# Swapping residues in a minibinder against a UPF0374 protein

The target was a UPF0374 protein from Paenibacillaceae.

Target sequence: MNKPVTIQAYKFGGRLHYEWQAEIVQQTEQYVMVLCQANRTFIHHTKGTTFTIPYPSLEVFYFDQWYTAAISFQAEERLMYYCNIAMPVKLQNDVLSFVDLDLDYLKEPDEDWKVVDREEFERHQQQYSYPAELVEQAEQGLQTLQQVVASGQFPFDGSINYALLKQSLQGTAIADFK

Starting binder: SELEEDERLLSALRRLRREAQRAKRRVDAVDDDDEDAEALRAELDAIVDAYLDVNLEFFRFLRRARK

The two are predicted to dock like this:
């Protein structure tokens, strides 16, 4: 039985930004991987609303890296990658928490990897008074992530795939009909 | 609004899932060498592709909404 966990994203300065529920499926000294079920409730604390996320994902949170990696599946070979630049995760009392630092690195099916929200990162540096050391770590985190992706290292090496996700899913994924 | 967009996308996914289930049952009701098998599979494939398009649209929506 997988261990329930709450995923909490903060903005710099301690404001809880959003959260959802997941299950820990693997943990090492370097990372924790969680299964996020289809149709989960996404609580957006900043906006005071909720959304439903209809697709499942496997997400890797690192204790020693400045990024996260979420892998979502449309079909066996149609993956969506969404990686936040963030401070290393903390796991305490069945809560995985991280500080989101605005920059994202993502890949949609049939598209190249791209960096997004750099303008927001630059605005937030001033608005939230990011220390120079935080900015340096965020930029290094992005550079490291880009190198990990380009060299095909875990979790971008195919080891997280639809077969693994399908084994963990509750209910029928649409790709099962093809 | 973002809530309305979320509801619209969820509704579309639910409808397409039901349509895919019906199309799958039609595919399963015939042998692979049946004269209708290719057409039924093509119909199912089109519905699944439409679902996957909405799923990608949802991914893009949620990326924006997380901000």
């Amino acid at each position: 039985m997988n261990k329930p966990v709450t995923i909490q994203a903060y903005k710099f300065g301690g404001r809880l930004h959003y959260e959802w529920q997941a299950e820990i499926v693997q943990q090492t000294e370097q990372y924790v991987m969680v299964l996020c079920q289809a149709n989960r409730t996404f609580i957006h604390h900043t906006k005071g609303t909720t959304f439903t996320i209809p697709y499942p994902s496997l997400e890797v949170f690192y204790f020693d890296q400045w990024y996260t990696a979420a892998i979502s599946f449309q079909a066996e070979e149609r993956l969506m990658y969404y990686c936040n630049i963030a401070m290393p995760v903390k796991l305490q009392n069945d809560v995985l928490s991280f500080v989101d630092l605005d920059l994202d690195y993502l890949k949609e099916p049939d598209e190249d990897w791209k960096v997004v929200d750099r303008e927001e990162f630059e605005r937030h540096q001033q608005q939230y008074s990011y220390p120079a050391e935080l900015v340096e770590q965020a930029e290094q985190g992005l550079q490291t992530l880009q190198q990990v992706v380009a060299s095909g290292q875990f979790p971008f090496d195919g080891s997280i795939n639809y077969a693994l996700l399908k084994q963990s899913l509750q209910g029928t994924a649409i790709a099962d009909f093809k | 609004s973002e809530l309305e967009e979320d509801e619209r996308l969820l509704s579309a996914l639910r409808r397409l899932r039901r349509e895919a289930q019906r199309a799958k049952r039609r595919v399963d009701a015939v042998d692979d060498d049946d004269e209708d098998a290719e057409a039924l599979r093509a119909e199912l494939d089109a519905i699944v592709d439409a679902y996957l398009d909405v799923n990608l649209e949802f991914f893009r929506f949620l990326r924006r909404a997380r901000k």

All structures and binding outcomes here were computed, and none was measured in an assay.

## Asparagine in place of Asp6

Asp6, in the binder's first helix, rested against the target's Phe51. The predicted call on asparagine here: better binding. Asn6 kept that contact and added a hydrogen bond to the backbone of target Thr52, probably because an amide can donate a hydrogen where a carboxylate cannot. This became the working design.

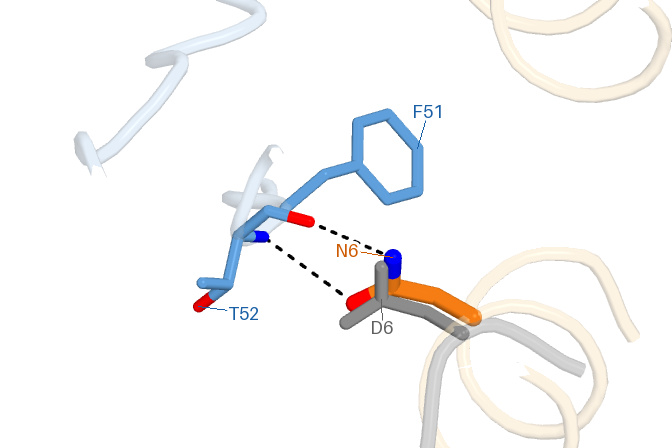
Asparagine in place of Asp6 near target Phe51 and Thr52, with the old side chain gray, the new one orange and target residues blue. Dashes in these pictures mark polar contacts in a single prediction; the text counts only contacts that most of the models share.

## Phenylalanine in place of Leu62

Leu62, in the binder's second helix, touched target Ile53. For this binder, phenylalanine was predicted to be binding-neutral. The ring also reached target Phe42 and Phe51, but the wider contact brought no clear benefit, and the working design stood.

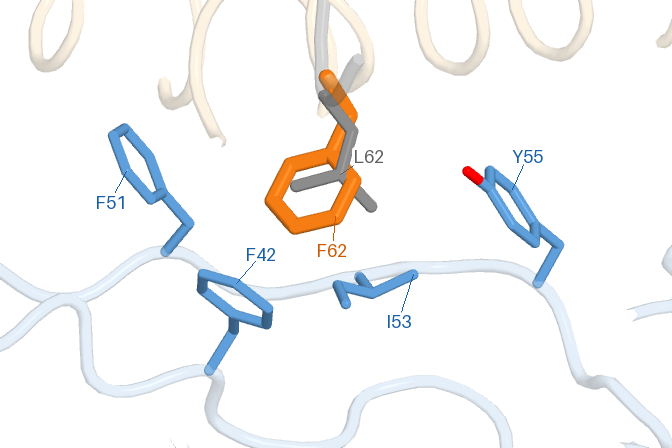
Phenylalanine in place of Leu62, with target Phe42, Phe51, Ile53 and Tyr55.

## Leucine in place of Tyr51

The binder's second-helix Tyr51 lay against target Gln74 and Ile174 and hydrogen-bonded to Gln74. With leucine there, predicted engagement was severely impaired. No reliable pose emerged, so one can only infer that the ring's reach or its hydroxyl mattered. Tyrosine stayed.

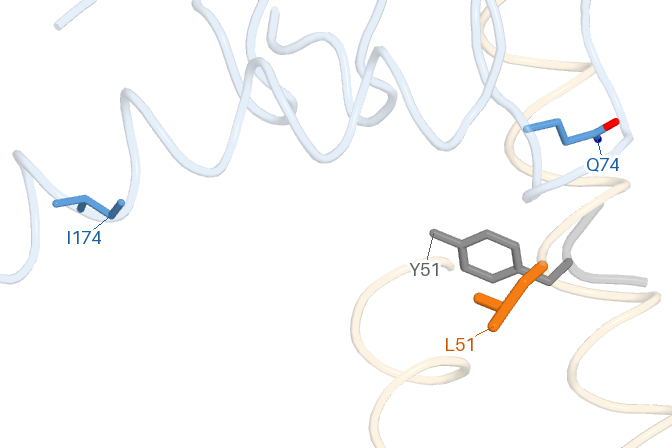
Leucine in place of Tyr51, with target Gln74 and Ile174.

## Asparagine in place of Asp53, glycine in place of Ala65

In the binder's second helix, Asp53 formed a salt bridge with target Arg78, while Ala65 touched target Phe51 and hydrogen-bonded through its backbone to His44 and Lys47. In this variant, modelled binding was weaker than in the working design. Asn53 only grazed Arg78, and Gly65 kept just the His44 bond. Lost charge, lost packing or glycine's tendency to loosen helices could each have been responsible. Both swaps were dropped.

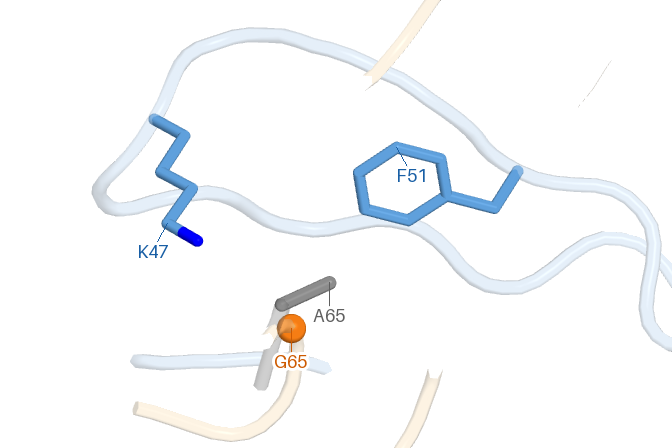
Glycine in place of Ala65, with target Lys47 and Phe51.

## Leucine in place of Ala20, glutamate in place of Asp45

The binder's Ala20, in the first helix, touched target Phe177, and its Asp45, in the second, touched target Lys178. On a quick computed pass, the pair seemed to hurt binding. Leu20 additionally reached target Ile174, but Glu45 found no stable partner and the binder's Gln21 left Phe177. Leucine may have crowded its neighbors, though the swaps were not separated. Neither was kept.

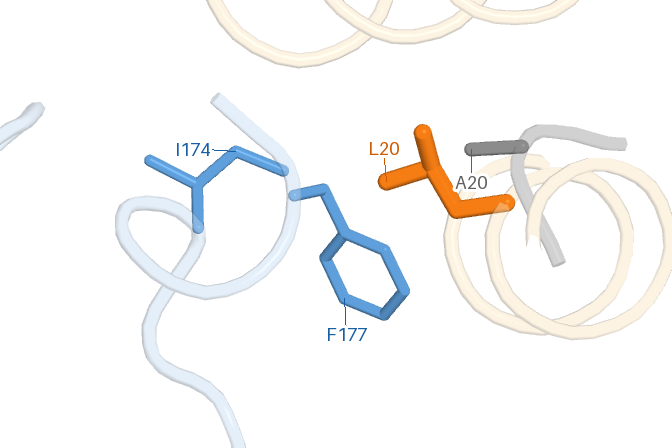
Leucine in place of Ala20, with target Ile174 and Phe177.

## Methionine in place of Ala65, alanine in place of Lys67

The binder's Ala65 sat by target His44, Lys47 and Phe51. Its terminal Lys67 formed salt bridges with target Asp104 and Asp117, bonded to the backbone of Asp102 and touched Glu120. The combination was predicted to be binding-neutral. Met65 lay against His44, Lys47 and Phe51, while Ala67 traded the acidic patch for a backbone bond to target His17. Gains may have offset losses, or the tail may have contributed little. The working design was unchanged.

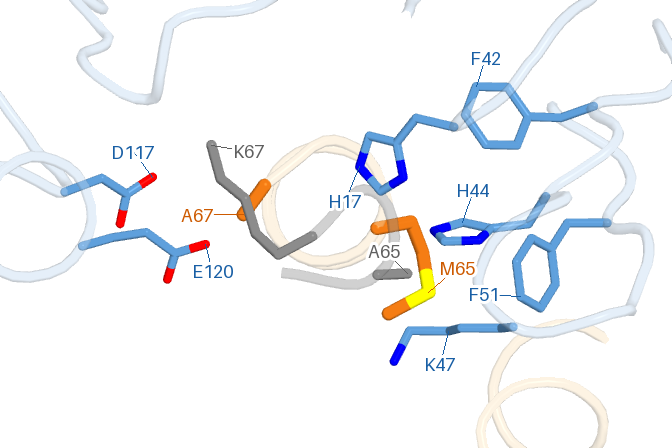
Methionine in place of Ala65 and alanine in place of Lys67, with target His17, His44, Lys47, Phe51, Asp117 and Glu120.

## Tryptophan in place of Phe58

Phe58, in the binder's second helix, covered target Ile53, Pro54 and Tyr55. The predicted call on tryptophan: far worse. Trp58 kept those partners and added target Thr52, but the binder's Phe59 lost target Tyr55 and its Tyr51 lost the Gln74 hydrogen bond. The larger ring may have nudged the helix out of position, although the contacts hardly explained so large a drop. Phenylalanine stayed.

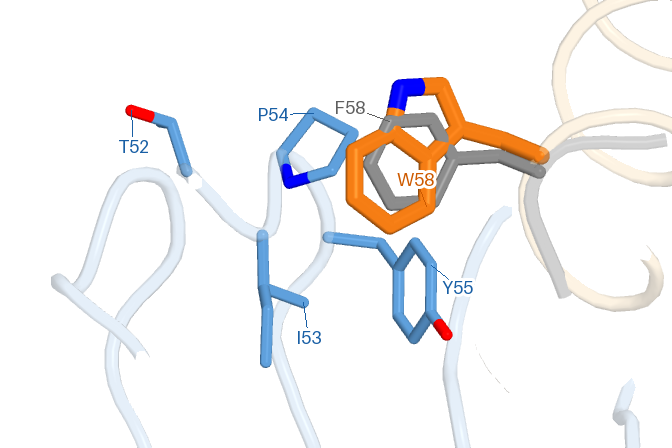
Tryptophan in place of Phe58, with target Thr52, Ile53, Pro54 and Tyr55.

## Leucine in place of Phe59

The binder's neighboring Phe59 nestled among target Tyr55, Met80, Tyr82 and Glu108. For this binder, leucine was predicted to hinder binding greatly. Leu59 reached only Tyr55 and Met80, suggesting that a smaller, nonaromatic side chain left this pocket underfilled. The swap was discarded.

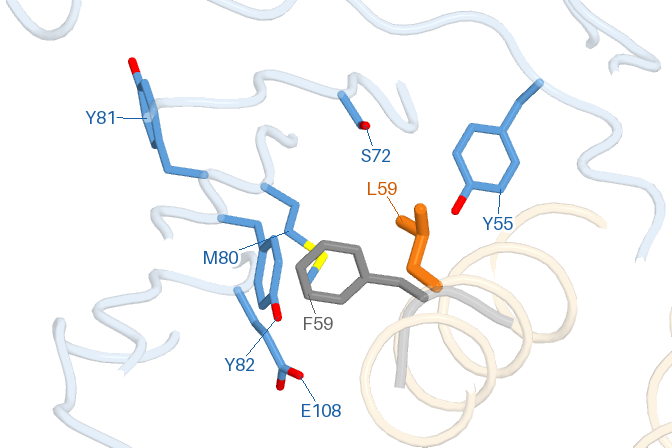
Leucine in place of Phe59, with target Tyr55, Met80, Tyr82 and Glu108.

## Proline in place of Leu56, serine in place of Arg64

In the binder's second helix, Leu56 leaned on target Glu108 and Pro109, and Arg64 brushed target Lys47. When the binder took on both swaps, its expected engagement was badly impaired. It adopted a different pose, with Pro56 against target Tyr55 and the Ser64 backbone bonded to Lys47. Proline lacks the backbone hydrogen that holds a helix together, making it the likelier cause, though it was not tried alone. Neither swap was retained.

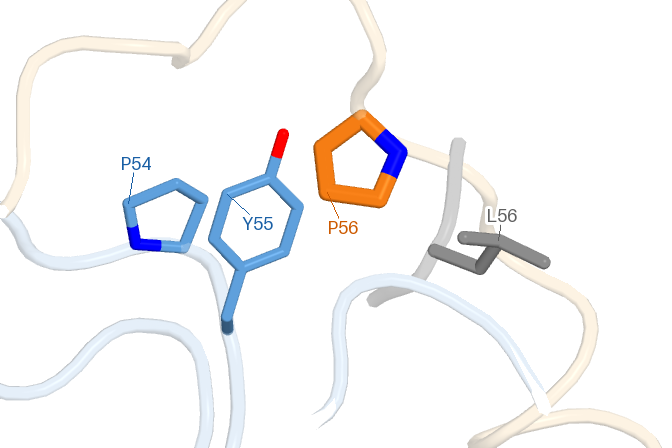
Proline in place of Leu56 near target Pro54 and Tyr55, with the old binder laid onto the new pose.

## Tryptophan in place of Phe59, phenylalanine in place of Leu62

The binder's Phe59 occupied the pocket of target Tyr55, Met80, Tyr82 and Glu108, and its Leu62 touched target Ile53. In this variant, predicted binding was stronger than in the working design. Trp59 kept the pocket contacts and extended to target Leu106, while Phe62 again added Phe42 and Phe51.

Since Phe62 alone had been neutral, tryptophan probably drove the gain, perhaps with its help. Fuller occupation of the pocket would also fit leucine's poor showing at position 59. The Tyr51 hydrogen bond to target Gln74 disappeared here too, so it was evidently dispensable. Both swaps entered the working design.

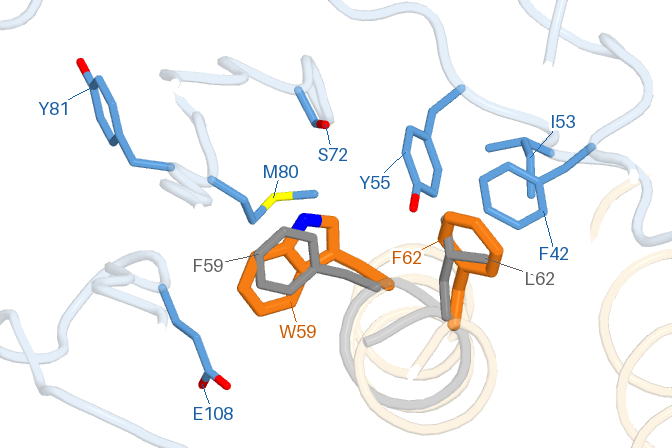
Tryptophan in place of Phe59 and phenylalanine in place of Leu62, with target Phe42, Ile53, Tyr55, Met80 and Glu108.

## Isoleucine in place of Leu52

The binder's second-helix Leu52 touched target Gln74 and Ala75, with a backbone hydrogen bond to Gln74. At first look, isoleucine seemed binding-neutral in the prediction. It preserved these contacts and added target Arg78, so the site apparently accepted either branching pattern. Leucine remained.

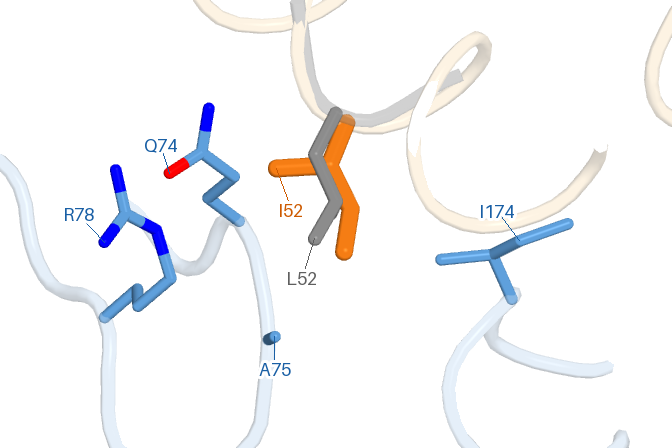
Isoleucine in place of Leu52, with target Gln74, Ala75 and Arg78.

## Lysine in place of Leu10, leucine in place of Phe61

The binder's first-helix Leu10 lay on target Thr52 and Pro54, and its second-helix Phe61 on target Phe51. Together the swaps were a predicted loss for binding. Lys10 scarcely reached Thr52, and Leu61 made no lasting target contact. Both gave up nonpolar packing along the same stretch of target, so either could have been the cause. They were set aside.

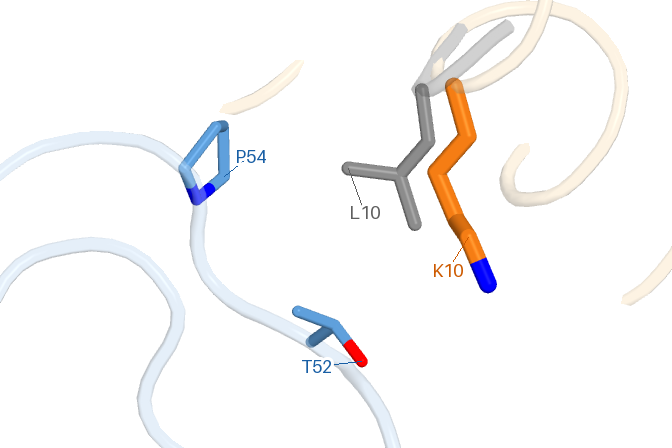
Lysine in place of Leu10, with target Thr52 and Pro54.

## Lysine in place of Asn55, tryptophan in place of Phe61

In the binder's second helix, Asn55 touched target Gln74 and Phe61 touched target Phe51. The predicted call on the pair: better. Lys55 added contact with target Tyr55 and hydrogen bonds to the backbone of Phe73 and Gln74, while Trp61 stayed on Phe51. Lysine's long chain can lie along a ring while its amine reaches backbone oxygens, a plausible source of the gain, but tryptophan's share was unknown. Both joined the working design.

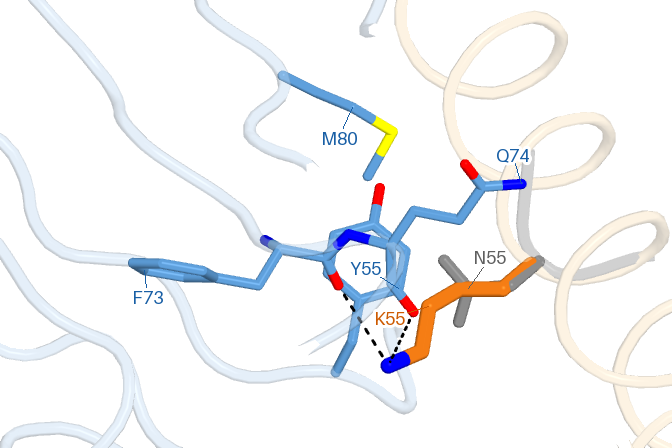
Lysine in place of Asn55, with target Tyr55, Phe73, Gln74 and Met80.

## Aspartate in place of Glu2, methionine in place of Leu3

At the start of the binder's first helix, Glu2 touched target Phe51 and Lys47, forming a salt bridge with the latter, while Leu3 skimmed target Thr49, Thr50 and Phe51. For this binder, the pair was computed to be binding-neutral. Asp2 kept the salt bridge and the Phe51 contact, and Met3 stayed peripheral, which probably explained the small effect. Neither was adopted.

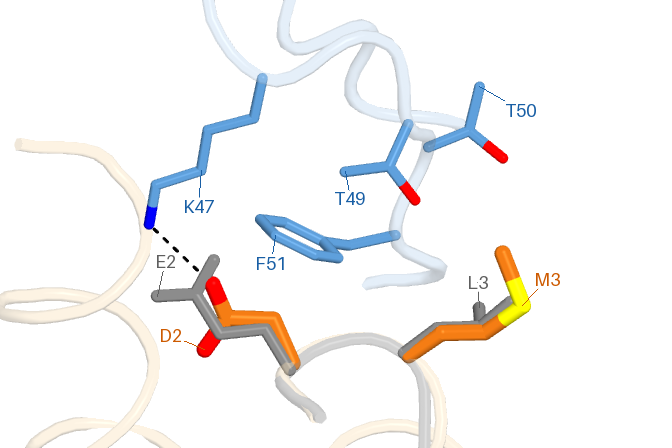
Aspartate in place of Glu2 and methionine in place of Leu3, with target Lys47, Thr49, Thr50 and Phe51.

## Leucine in place of Asp53

The binder's Asp53 by now only grazed target Gln74. With leucine there, predicted engagement was preserved. Leu53 was equally marginal, suggesting that this position mattered little in the current pose. Aspartate stayed.

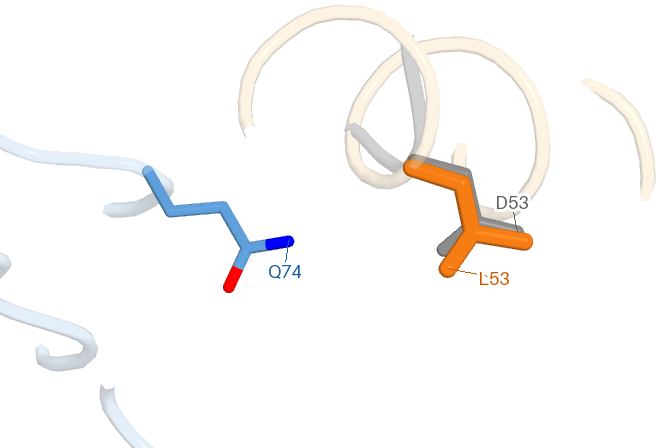
Leucine in place of Asp53, with target Gln74.

## The resulting design

The best design carried Asn6, Lys55, Trp59, Trp61 and Phe62. It was predicted to bind far better than the starting binder, with a confidently modelled interface.

Final binder: SELEENERLLSALRRLRREAQRAKRRVDAVDDDDEDAEALRAELDAIVDAYLDVKLEFWRWFRRARK

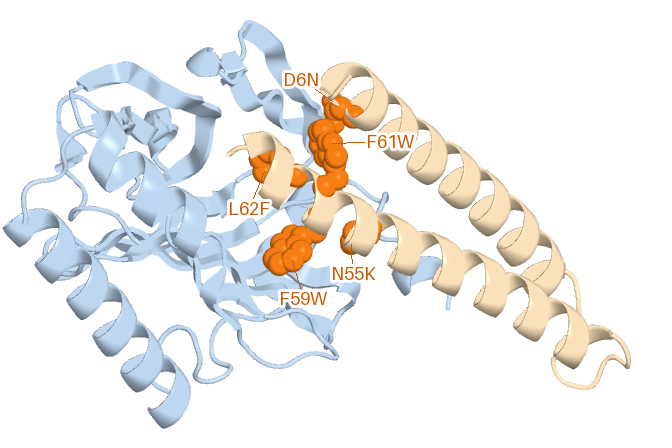
The whole final complex, with the target pale blue, the binder pale orange and side chains that differ from the start as orange spheres.

## What this target wants

The predictions favored an intact second helix presenting aromatic side chains of particular sizes. The binder needed tyrosine at 51 against target Ile174, phenylalanine at 58 over target Ile53, Pro54 and Tyr55, and a large ring at 59, preferably tryptophan, among target Tyr55, Met80, Tyr82 and Leu106.

Around that core, they favored asparagine at binder position 6, bonding to the target's backbone. On evidence from paired swaps, they also favored lysine at 55, leucine at 10 and an aromatic at 61 against target Phe51. Binder positions 2, 3, 52, 53 and 62 tolerated at least some substitution.

The predictions argued against leucine at 51 or 59, tryptophan at 58 and, less certainly, proline or glycine within the second helix. Extra contacts alone were no guarantee of better predicted binding.